The target was a CdiI C-terminal domain-containing protein from Enterobacterales, with this sequence: MDNLLLSWSTLQNGGSEKYPSWERVNNLLHSLKINSGCVTIDYLDNEGYLLSELQVRMDNGIYLVTMLDENDEIFTFWDPTQSNDKIDILGDYWPARQLTKDFDFVVKVFKEFFDTGNVSKELLN

The starting binder was a nanobody (VHH): QLQLVESGGGLVQAGGSMRLSCAASRNIVRYTMGWHRQAPGKQRELVAKIFRRKTDYADSVKGRFTISRDNTKNTVYLQMNSLKVEDTAVYYCAARGRLTGAEYWGQGTQVTVSS

Here is the predicted structure of the unmutated complex.
């Protein structure tokens, strides 16, 4: 069984949960559609150290999806057709080209990460 | 929303040892955890940090201090050996999110090293 830690934070509540089901992760993602906040999956080794992490932050219908891999490399969504103008996501400014409004994309990325601990470079780079 | 509470400070004689603890209110696996200190009239300085299994230390404490973490207890430690009067300071626990850049700080614990 993969050693996963699910974490979430909104203005209303927050928490963490070991060994989450996909259904649990998916439910939190859906709540994020209307509640600004953050959902994170951490893959852990058998001593509880971080192997890789996938996180989404949502603010005003805009999603920032980031992955930290086992080599300390950070990956994001990338859309070169968007501007480099910075947008505030939960207090941090990010270029619009790293942001998406596509919730279905967020779910796809989270499902792939949930299943494998990684995400293809076609989705995040 | 992440709360950090330091403990273990106090008075110790030069050459002695002391262990500081930092209890976190939530899981810390994703954070770079660190200890900082501030002596009277001086700026706060990094003492030690740990991310995953990688540690880094200020030159002034290298070889004398050891940072460690217990992710199952959401706790970070600073073992301080061969203490010197110049180690006297308020010691702060800090957490920094690697992806978010968010910072969280404890209230500090006083360490006083007497000669």
């Amino acid at each position: 069984m993969d050693n996963l830690l699910l974490s979430w934070s909104t203005l209303q509540n927050g928490g963490s949960e070991k060994y989450p089901s996909w259904e649990r992760v998916n439910n939190l993602l859906h709540s994020l559609k209307i509640n600004s906040g953050c959902v994170t999956i951490d893959y852990l080794d058998n001593e509880g150290y971080l192997l890789s992490e996938l996180q989404v932050r949502m603010d005003n219908g805009i999603y920032l999806v980031t992955m930290l891999d086992e080599n300390d490399e950070i990956f994001t969504f990338w859309d070169p057709t968007q501007s480099n103008d910075k947008i505030d996501i939960l207090g941090d400014y990010w270029p619009a080209r790293q942001l998406t409004k596509d919730f279905d994309f967020v779910v796809k990325v989270f499902k792939e990460f949930f299943d494998t601990g990684n995400v293809s470079k076609e989705l995040l780079n | 929303q992440l709360q950090l509470v330091e403990s273990g400070g106090g008075l110790v004689q030069a050459g002695g040892s002391m262990r500081l603890s930092c209890a976190a209110s939530r899981n810390i696996v994703r954070y770079t955890m660190g200890w900082h200190r501030q002596a009277p009239g001086k700026q706060r300085e990094l003492v030690a940090k740990i991310f995953r299994r990688k540690t880094d230390y200020a030159d002034s404490v290298k070889g004398r201090f050891t940072i460690s973490r217990d992710n199952t207890k959401n706790t970070v430690y600073l073992q301080m050996n061969s203490l010197k009067v110049e180690d006297t300071a308020v010691y702060y626990c800090a957490a920094r999110g690697r992806l978010t850049g968010a910072e969280y700080w404890g209230q500090g614990t006083q360490v006083t090293v007497s000669s």

The modelled site was a set of target strands and loops in which acidic side chains lay among hydrophobic ones. From the binder's CDR1, Arg30 reached target Asp42 and Glu53. In CDR2, Phe51 lay against target Leu68, Arg52 paired with target Asp72, and Arg53 met target Asp45 and Glu47. CDR3 set Leu99 against target Glu53, Thr66, Leu68 and Ile74. Residues are numbered sequentially along each chain, without an antibody scheme.

All structures and shifts in binding described here were predicted by computation, not observed in an experiment. Each mutant was compared with its parent, the best design up to that point.

## Mutant 1: R52I

R52I, in CDR2, was far inferior by the score. Binder Arg52 had formed a salt bridge with target Asp72 and hydrogen bonds to the target backbone at Leu50, Leu51, Asp69 and Glu70. Isoleucine has neither a charge nor side-chain donors, which probably explains why the mutant could not be placed reliably on the target.

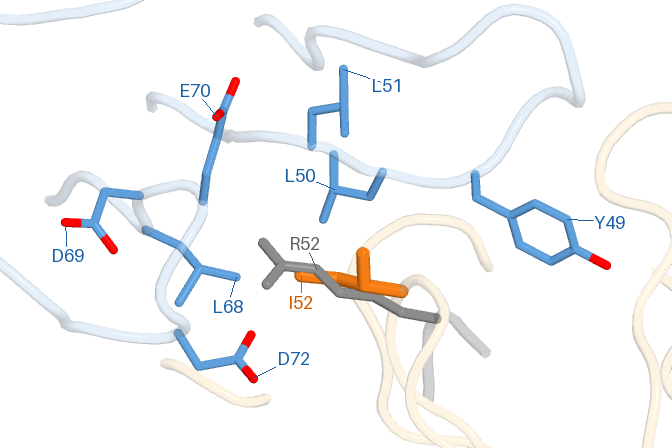
R52I is shown with the old side chain in gray, the new one in orange, and target residues, including Leu50, Leu51, Asp69, Glu70 and Asp72, in blue. These views use one predicted model apiece and draw its polar contacts as dashes; the text goes by what most predictions agree on, which may be fewer bonds.

## Mutant 2: T55P

T55P, also in CDR2, proved far superior by the score and became the parent. Neither threonine nor proline made lasting contact with the target. Elsewhere, binder Phe51 gained packing against target Leu50, while binder Lys54 and Arg98 lost their polar links to target Asp72. These shifts did not clearly explain so large a gain. Proline restricts the backbone and may have favored a useful loop shape.

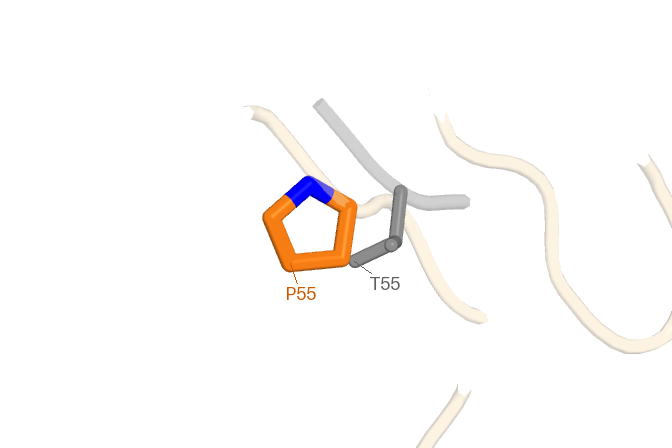
T55P is shown with no target residue near enough to be drawn.

## Mutant 3: R98K and A102L

Together, the CDR3 changes R98K and A102L were superior by the score, and both were carried forward. Binder Lys98 rested on target Leu68 as the arginine had, and position 102 had no persistent target contact before or after. Binder Arg30 added packing against target Asp42. The benefit may have been indirect, and it could not be assigned to either change.

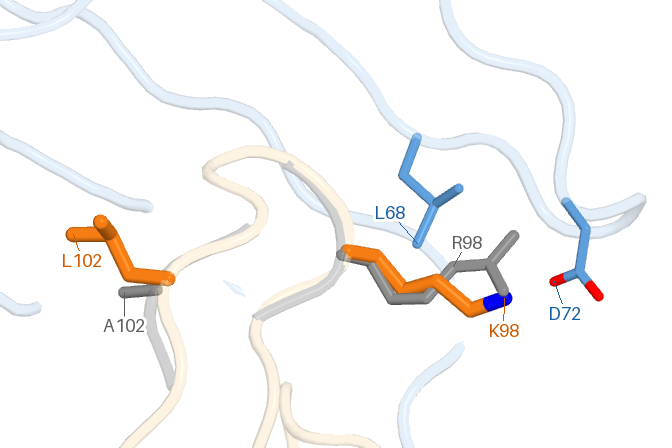
R98K and A102L are shown with target Leu68 and Asp72.

## Mutant 4: R30I

With R30I in CDR1, the design was far inferior by the score. Binder Arg30 had bridged target Asp42 and Glu53, packed against both, and hydrogen-bonded to target Ser7. The mutant had no dependable binding orientation. A short hydrocarbon side chain presumably left this acidic patch without a partner.

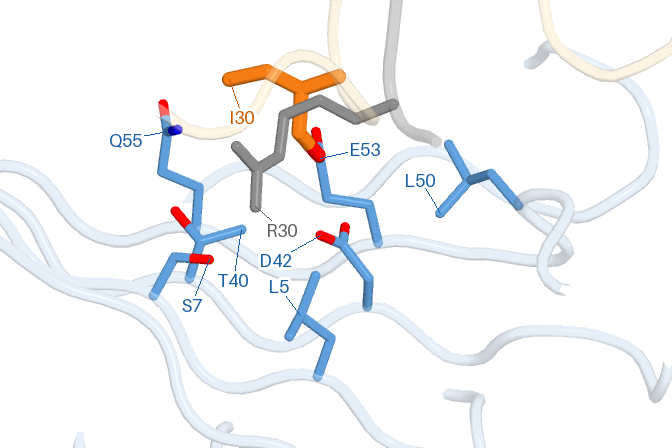
R30I appears beside target Ser7, Thr40, Asp42 and Glu53.

## Mutant 5: R30Y and R53H

The pair R30Y and R53H was much inferior by the score, and its placement on the target was uncertain. In the parent, binder Arg53 formed salt bridges with target Asp45 and Glu47 and lay against target Tyr49, while binder Arg30 served the neighboring acidic patch. Tyrosine is neutral and histidine mostly so, making lost charge pairing a likely cause, though the two changes were not separated.

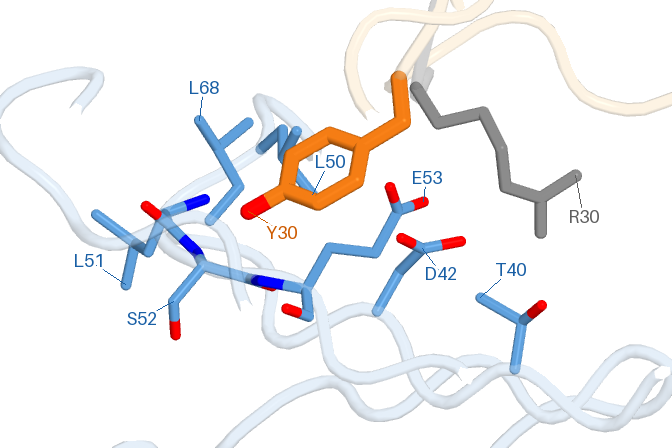
R30Y, laid onto the parent's pose, is shown near target Asp42 and Glu53.

## Mutant 6: R26L and L99Y

Combining R26L with L99Y gave a mutant far inferior by the score. Binder Arg26 had only grazed target Gly14 and Gly15, and leucine made no regular contact. Binder Tyr99 hydrogen-bonded to target Glu53 and Gln55 and reached target Arg57, but gave up the packing on target Glu53 and Leu68. Binder Arg30 and Phe51 also lost some packing. The larger ring may have unsettled the fit, although R26L could have contributed.

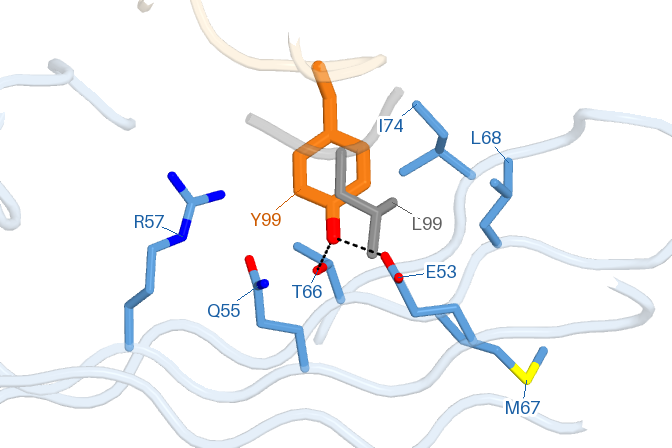
L99Y is shown among target Glu53, Gln55, Arg57, Thr66, Leu68 and Ile74.

## Mutant 7: R96G and T100S

R96G with T100S, both in CDR3, was inferior by the score. Binder position 96 had no stable target contact in either form. Binder Thr100 had brushed target Gln55, Arg57 and Asp92, and serine still brushed the last two. The contacts explained little, but glycine may have made the loop too flexible.

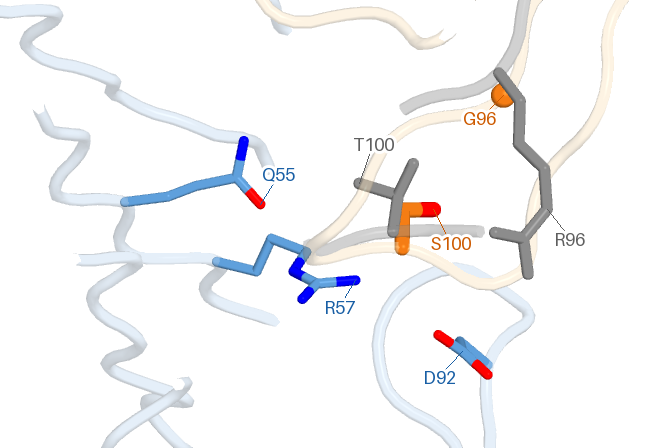
T100S and R96G are shown with target Gln55, Arg57 and Asp92.

## Mutant 8: R26T and R53D

By the score, the mutant carrying R26T and R53D was inferior to its parent. Binder Asp53 still lay against target Tyr49, but the salt bridges to target Asp45 and Glu47 were gone. At binder position 26, only glancing contacts were lost. Placing a negative charge beside the acidic target loop seemed the likelier cause.

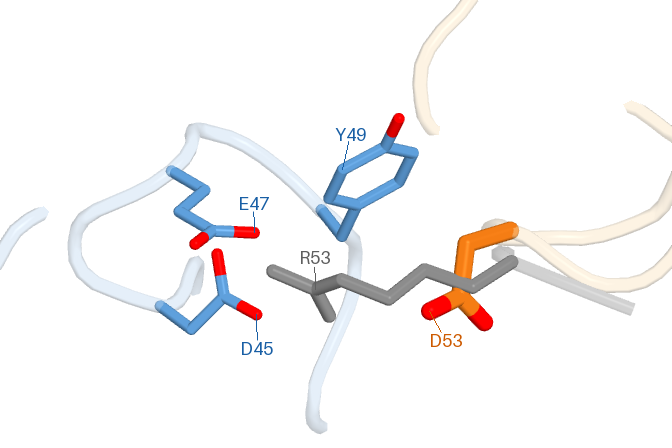
R53D appears with target Asp45, Glu47 and Tyr49.

## Mutant 9: F51W and R53W

F51W and R53W left the design far inferior by the score. Binder Trp51 kept the packing on target Leu50, Leu68 and Asp72 and added a hydrogen bond to the last. Binder Trp53 retained target Tyr49 but had no charge for the nearby acids. In addition, binder Leu99 lost contact with target Leu68. Both added bulk and missing salt bridges may have mattered.

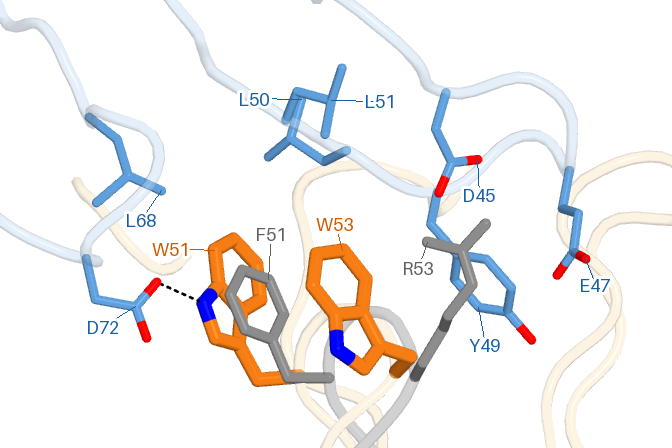
F51W and R53W are shown with target Asp45, Glu47, Tyr49, Leu50, Leu68 and Asp72.

## Mutant 10: R30T and R52L

The double change R30T and R52L was greatly inferior by the score. No trustworthy complex emerged, so new contacts could not be read. The parent's arginines had paired with target Asp42, Glu53 and Asp72, and their replacements were shorter and uncharged. The result agreed with the single isoleucine changes at these positions.

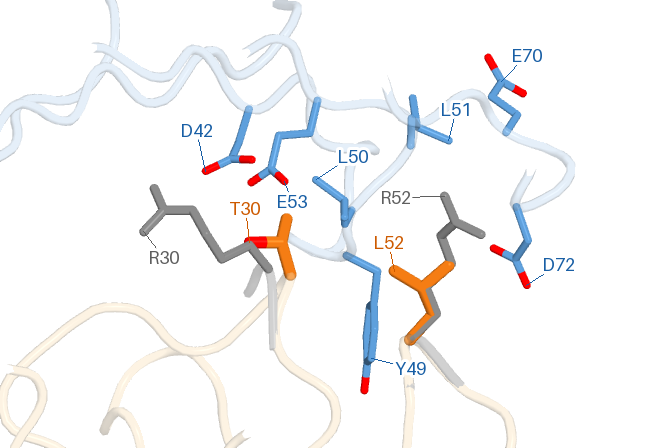
R52L and R30T, laid onto the parent's pose, are shown with target Asp42, Leu50, Glu53, Glu70 and Asp72.

## Mutant 11: L99A

L99A was far inferior by the score. Binder Leu99 had spanned target Glu53, Thr66, Leu68 and Ile74, of which alanine reached only Ile74. Packing was also lost between binder Arg30 and target Asp42, and between binder Phe51 and target Leu50. Because the change stood alone, it suggested that this patch needed leucine's hydrophobic volume, which may also have helped seat the other loops.

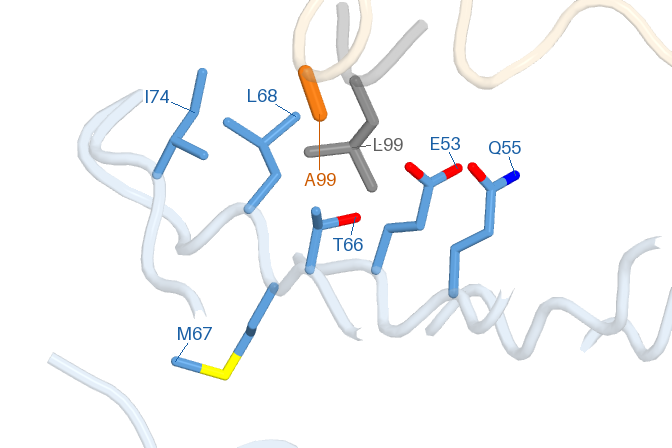
L99A is shown against target Glu53, Thr66, Leu68 and Ile74.

## Mutant 12: R26T and V29P

The CDR1 changes R26T and V29P were superior by the score, and this mutant became the parent. Binder Thr26 lightly touched target Ser16, where arginine had skimmed target Gly14 and Gly15. Binder Pro29 kept valine's contact with target Leu44 but not with target Asp42. Binder Asn27 gained a hydrogen bond to target Ser16, and binder Asn71 gained packing on target Gly48. The loop may have settled more favorably, but neither change was tested alone.

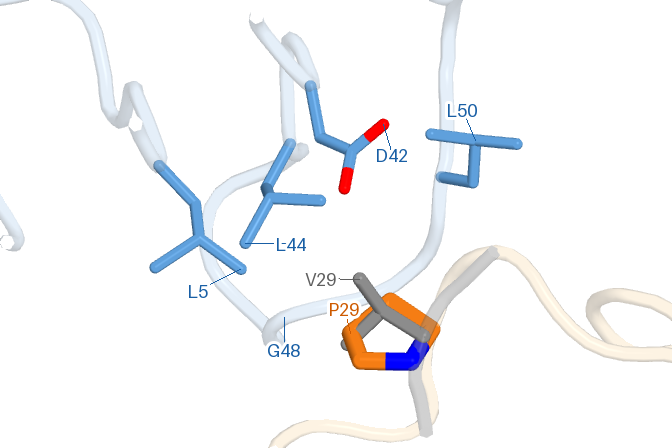
V29P appears near target Leu5, Asp42, Leu44 and Gly48.

## Mutant 13: R30G and R53Y

Introducing R30G and R53Y made the design much inferior by the score. Binder Gly30 scarcely reached target Asp42, Leu50 and Glu53. Binder Tyr53 packed on target Asp45 and Tyr49 and hydrogen-bonded to the former. The salt bridges of both arginines were gone, and a neutral hydrogen bond apparently could not make up for them.

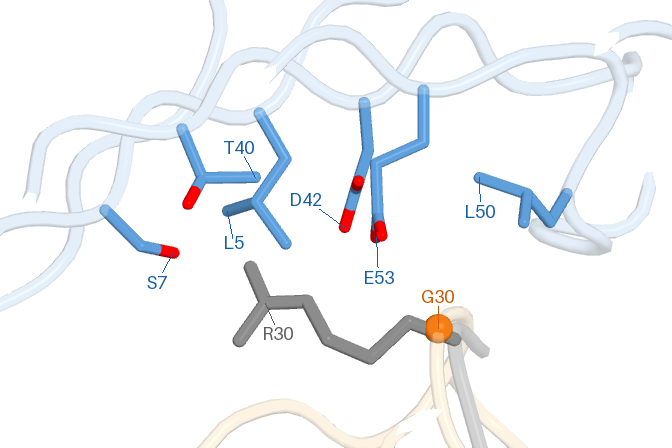
R30G is shown with target Ser7, Asp42, Leu50 and Glu53.

## Mutant 14: R52Y and L99P

R52Y together with L99P was far inferior by the score and gave no reliable bound arrangement. Tyrosine was unlikely to reproduce the hydrogen-bond network of binder Arg52 and could not form its salt bridge to target Asp72. Proline may have bent CDR3 as well as removing leucine's reach toward target Leu68 and Ile74. Either change might have been enough.

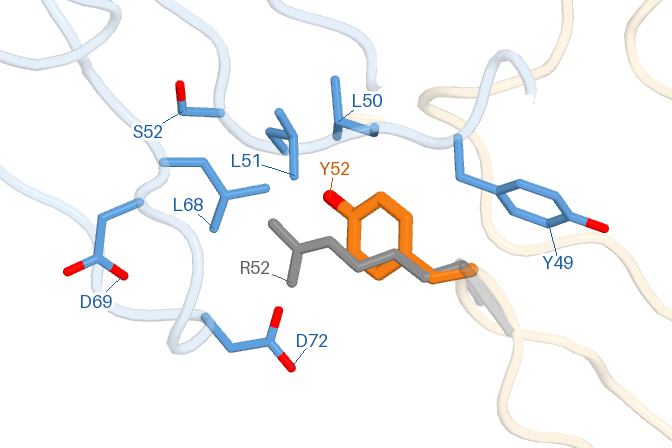
R52Y, laid onto the parent's pose, is shown with target Leu50, Leu51, Asp69 and Asp72.

## Mutant 15: P29S

P29S was about level with the parent by the score, and proline was retained. Binder Ser29 kept the contact with target Leu44 and added a hydrogen bond to the backbone of target Gly48, while binder Asn27 lost its bond to target Ser16. The two effects may have cancelled. The proline ring therefore did not appear essential.

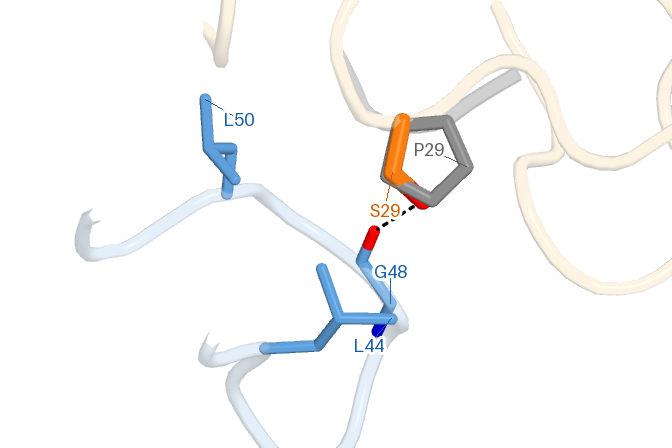
P29S is shown beside target Leu44, Gly48 and Leu50.

## Mutant 16: R30L and F51H

With R30L and F51H, the mutant was far inferior by the score. Binder Leu30 kept only packing on target Glu53, with none of arginine's polar bonds. Binder His51 packed on and hydrogen-bonded to target Asp72, but left target Leu50 and Leu68, which phenylalanine had covered. Losing the arginine could have accounted for the result, so the cost of histidine remained unclear.

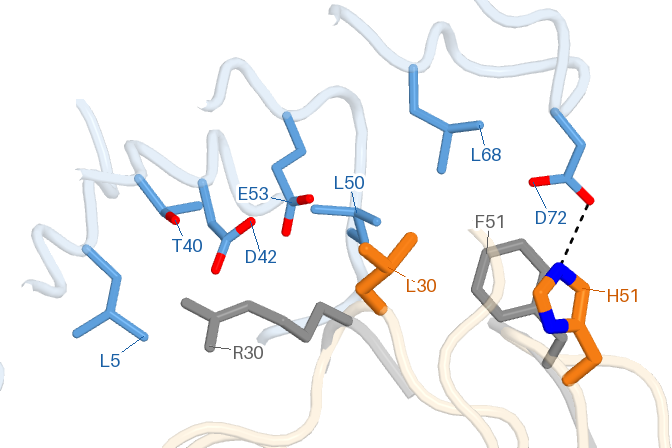
R30L and F51H appear with target Asp42, Leu50, Glu53, Leu68 and Asp72.

## Mutant 17: P29I and F51M

The combination of P29I and F51M was inferior by the score, and by a wide margin. Binder Ile29 touched target Leu50 as well as Leu44, but binder Met51 exchanged target Leu50 and Leu68 for Asp72. Binder Asn27 also lost its contacts with target Leu5 and Ser16. A flexible methionine may have covered the leucines less well than a flat ring, or isoleucine may have displaced CDR1.

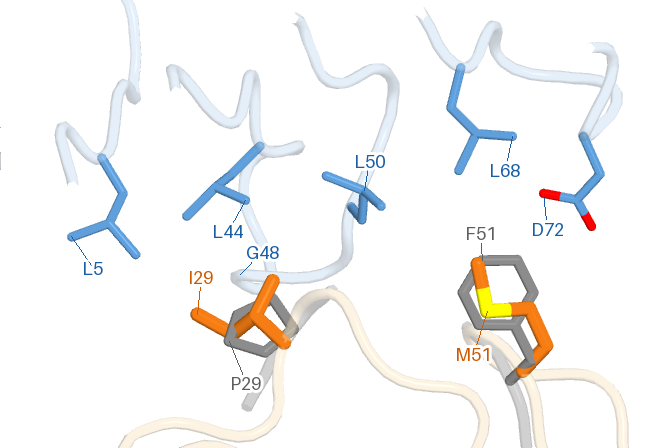
P29I and F51M are shown with target Leu5, Leu44, Leu50, Leu68 and Asp72.

## Mutant 18: P29Y and L99Y

P29Y with L99Y proved far inferior by the score. Binder Tyr29 reached target Leu5 in addition to Leu44. Binder Tyr99 kept leucine's partners, added target Gln55 and Met67, and hydrogen-bonded to target Glu53 and the backbone of target Leu68. Against this, binder Asn27 lost its bond to target Ser16, and binder Arg30 its packing on target Asp42. The contacts did not readily explain the drop, though crowding or the cost of burying polar groups was possible.

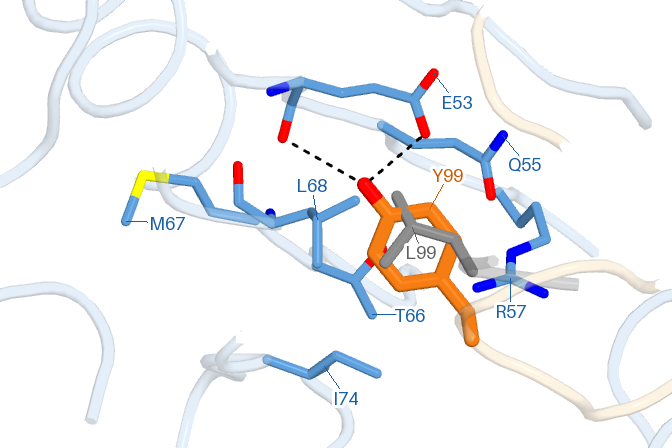
L99Y is shown among target Glu53, Gln55, Thr66, Met67, Leu68 and Ile74.

## The resulting design

The best design overall was mutant 12, carrying R26T, V29P, T55P, R98K and A102L. It was far superior to the start by the score, and its interface was predicted with confidence.

Its sequence was: QLQLVESGGGLVQAGGSMRLSCAASTNIPRYTMGWHRQAPGKQRELVAKIFRRKPDYADSVKGRFTISRDNTKNTVYLQMNSLKVEDTAVYYCAARGKLTGLEYWGQGTQVTVSS

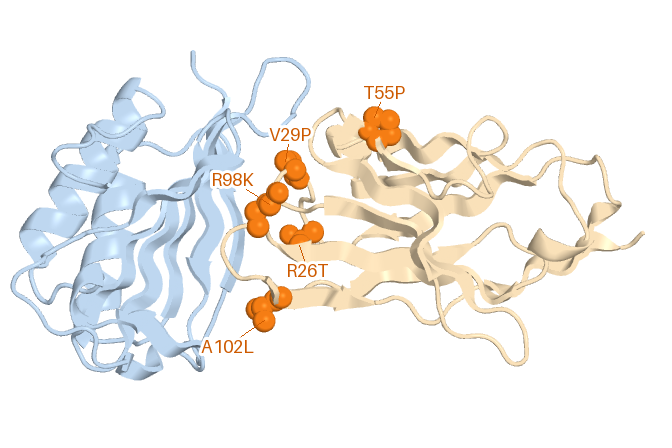
The whole final complex is shown with the target in pale blue, the binder in pale orange, and the side chains that differ from the start as orange spheres.

## What the predictions favored

The predictions favored long, positively charged hydrogen-bond donors facing the target's acids. Binder Arg30 served target Ser7, Asp42 and Glu53, and binder Arg52 served target Asp72 and the nearby backbone. Replacing either alone with isoleucine carried a large predicted cost. Binder Arg53 also appeared preferred opposite target Asp45, Glu47 and Tyr49, although it was changed only alongside other positions.

Between these charges, the favored side chains were hydrophobic and closely fitted. Binder Leu99 suited the patch around target Thr66, Leu68 and Ile74, where alanine seemed too small and both mutants containing tyrosine fared poorly. Binder Phe51 suited target Leu50 and Leu68, again on evidence from paired changes. Binder position 29 accepted a compact proline or serine against target Leu44.

The predicted gains came from changes around this core, most clearly proline at binder position 55, which had no lasting target contact of its own. The predictions thus favored keeping Arg30, Phe51, Arg52, Arg53 and Leu99 in the binder while adjusting the loops that presented them. They weighed against neutralizing or reversing those charges, trimming the leucine, and installing larger rings merely to add contacts.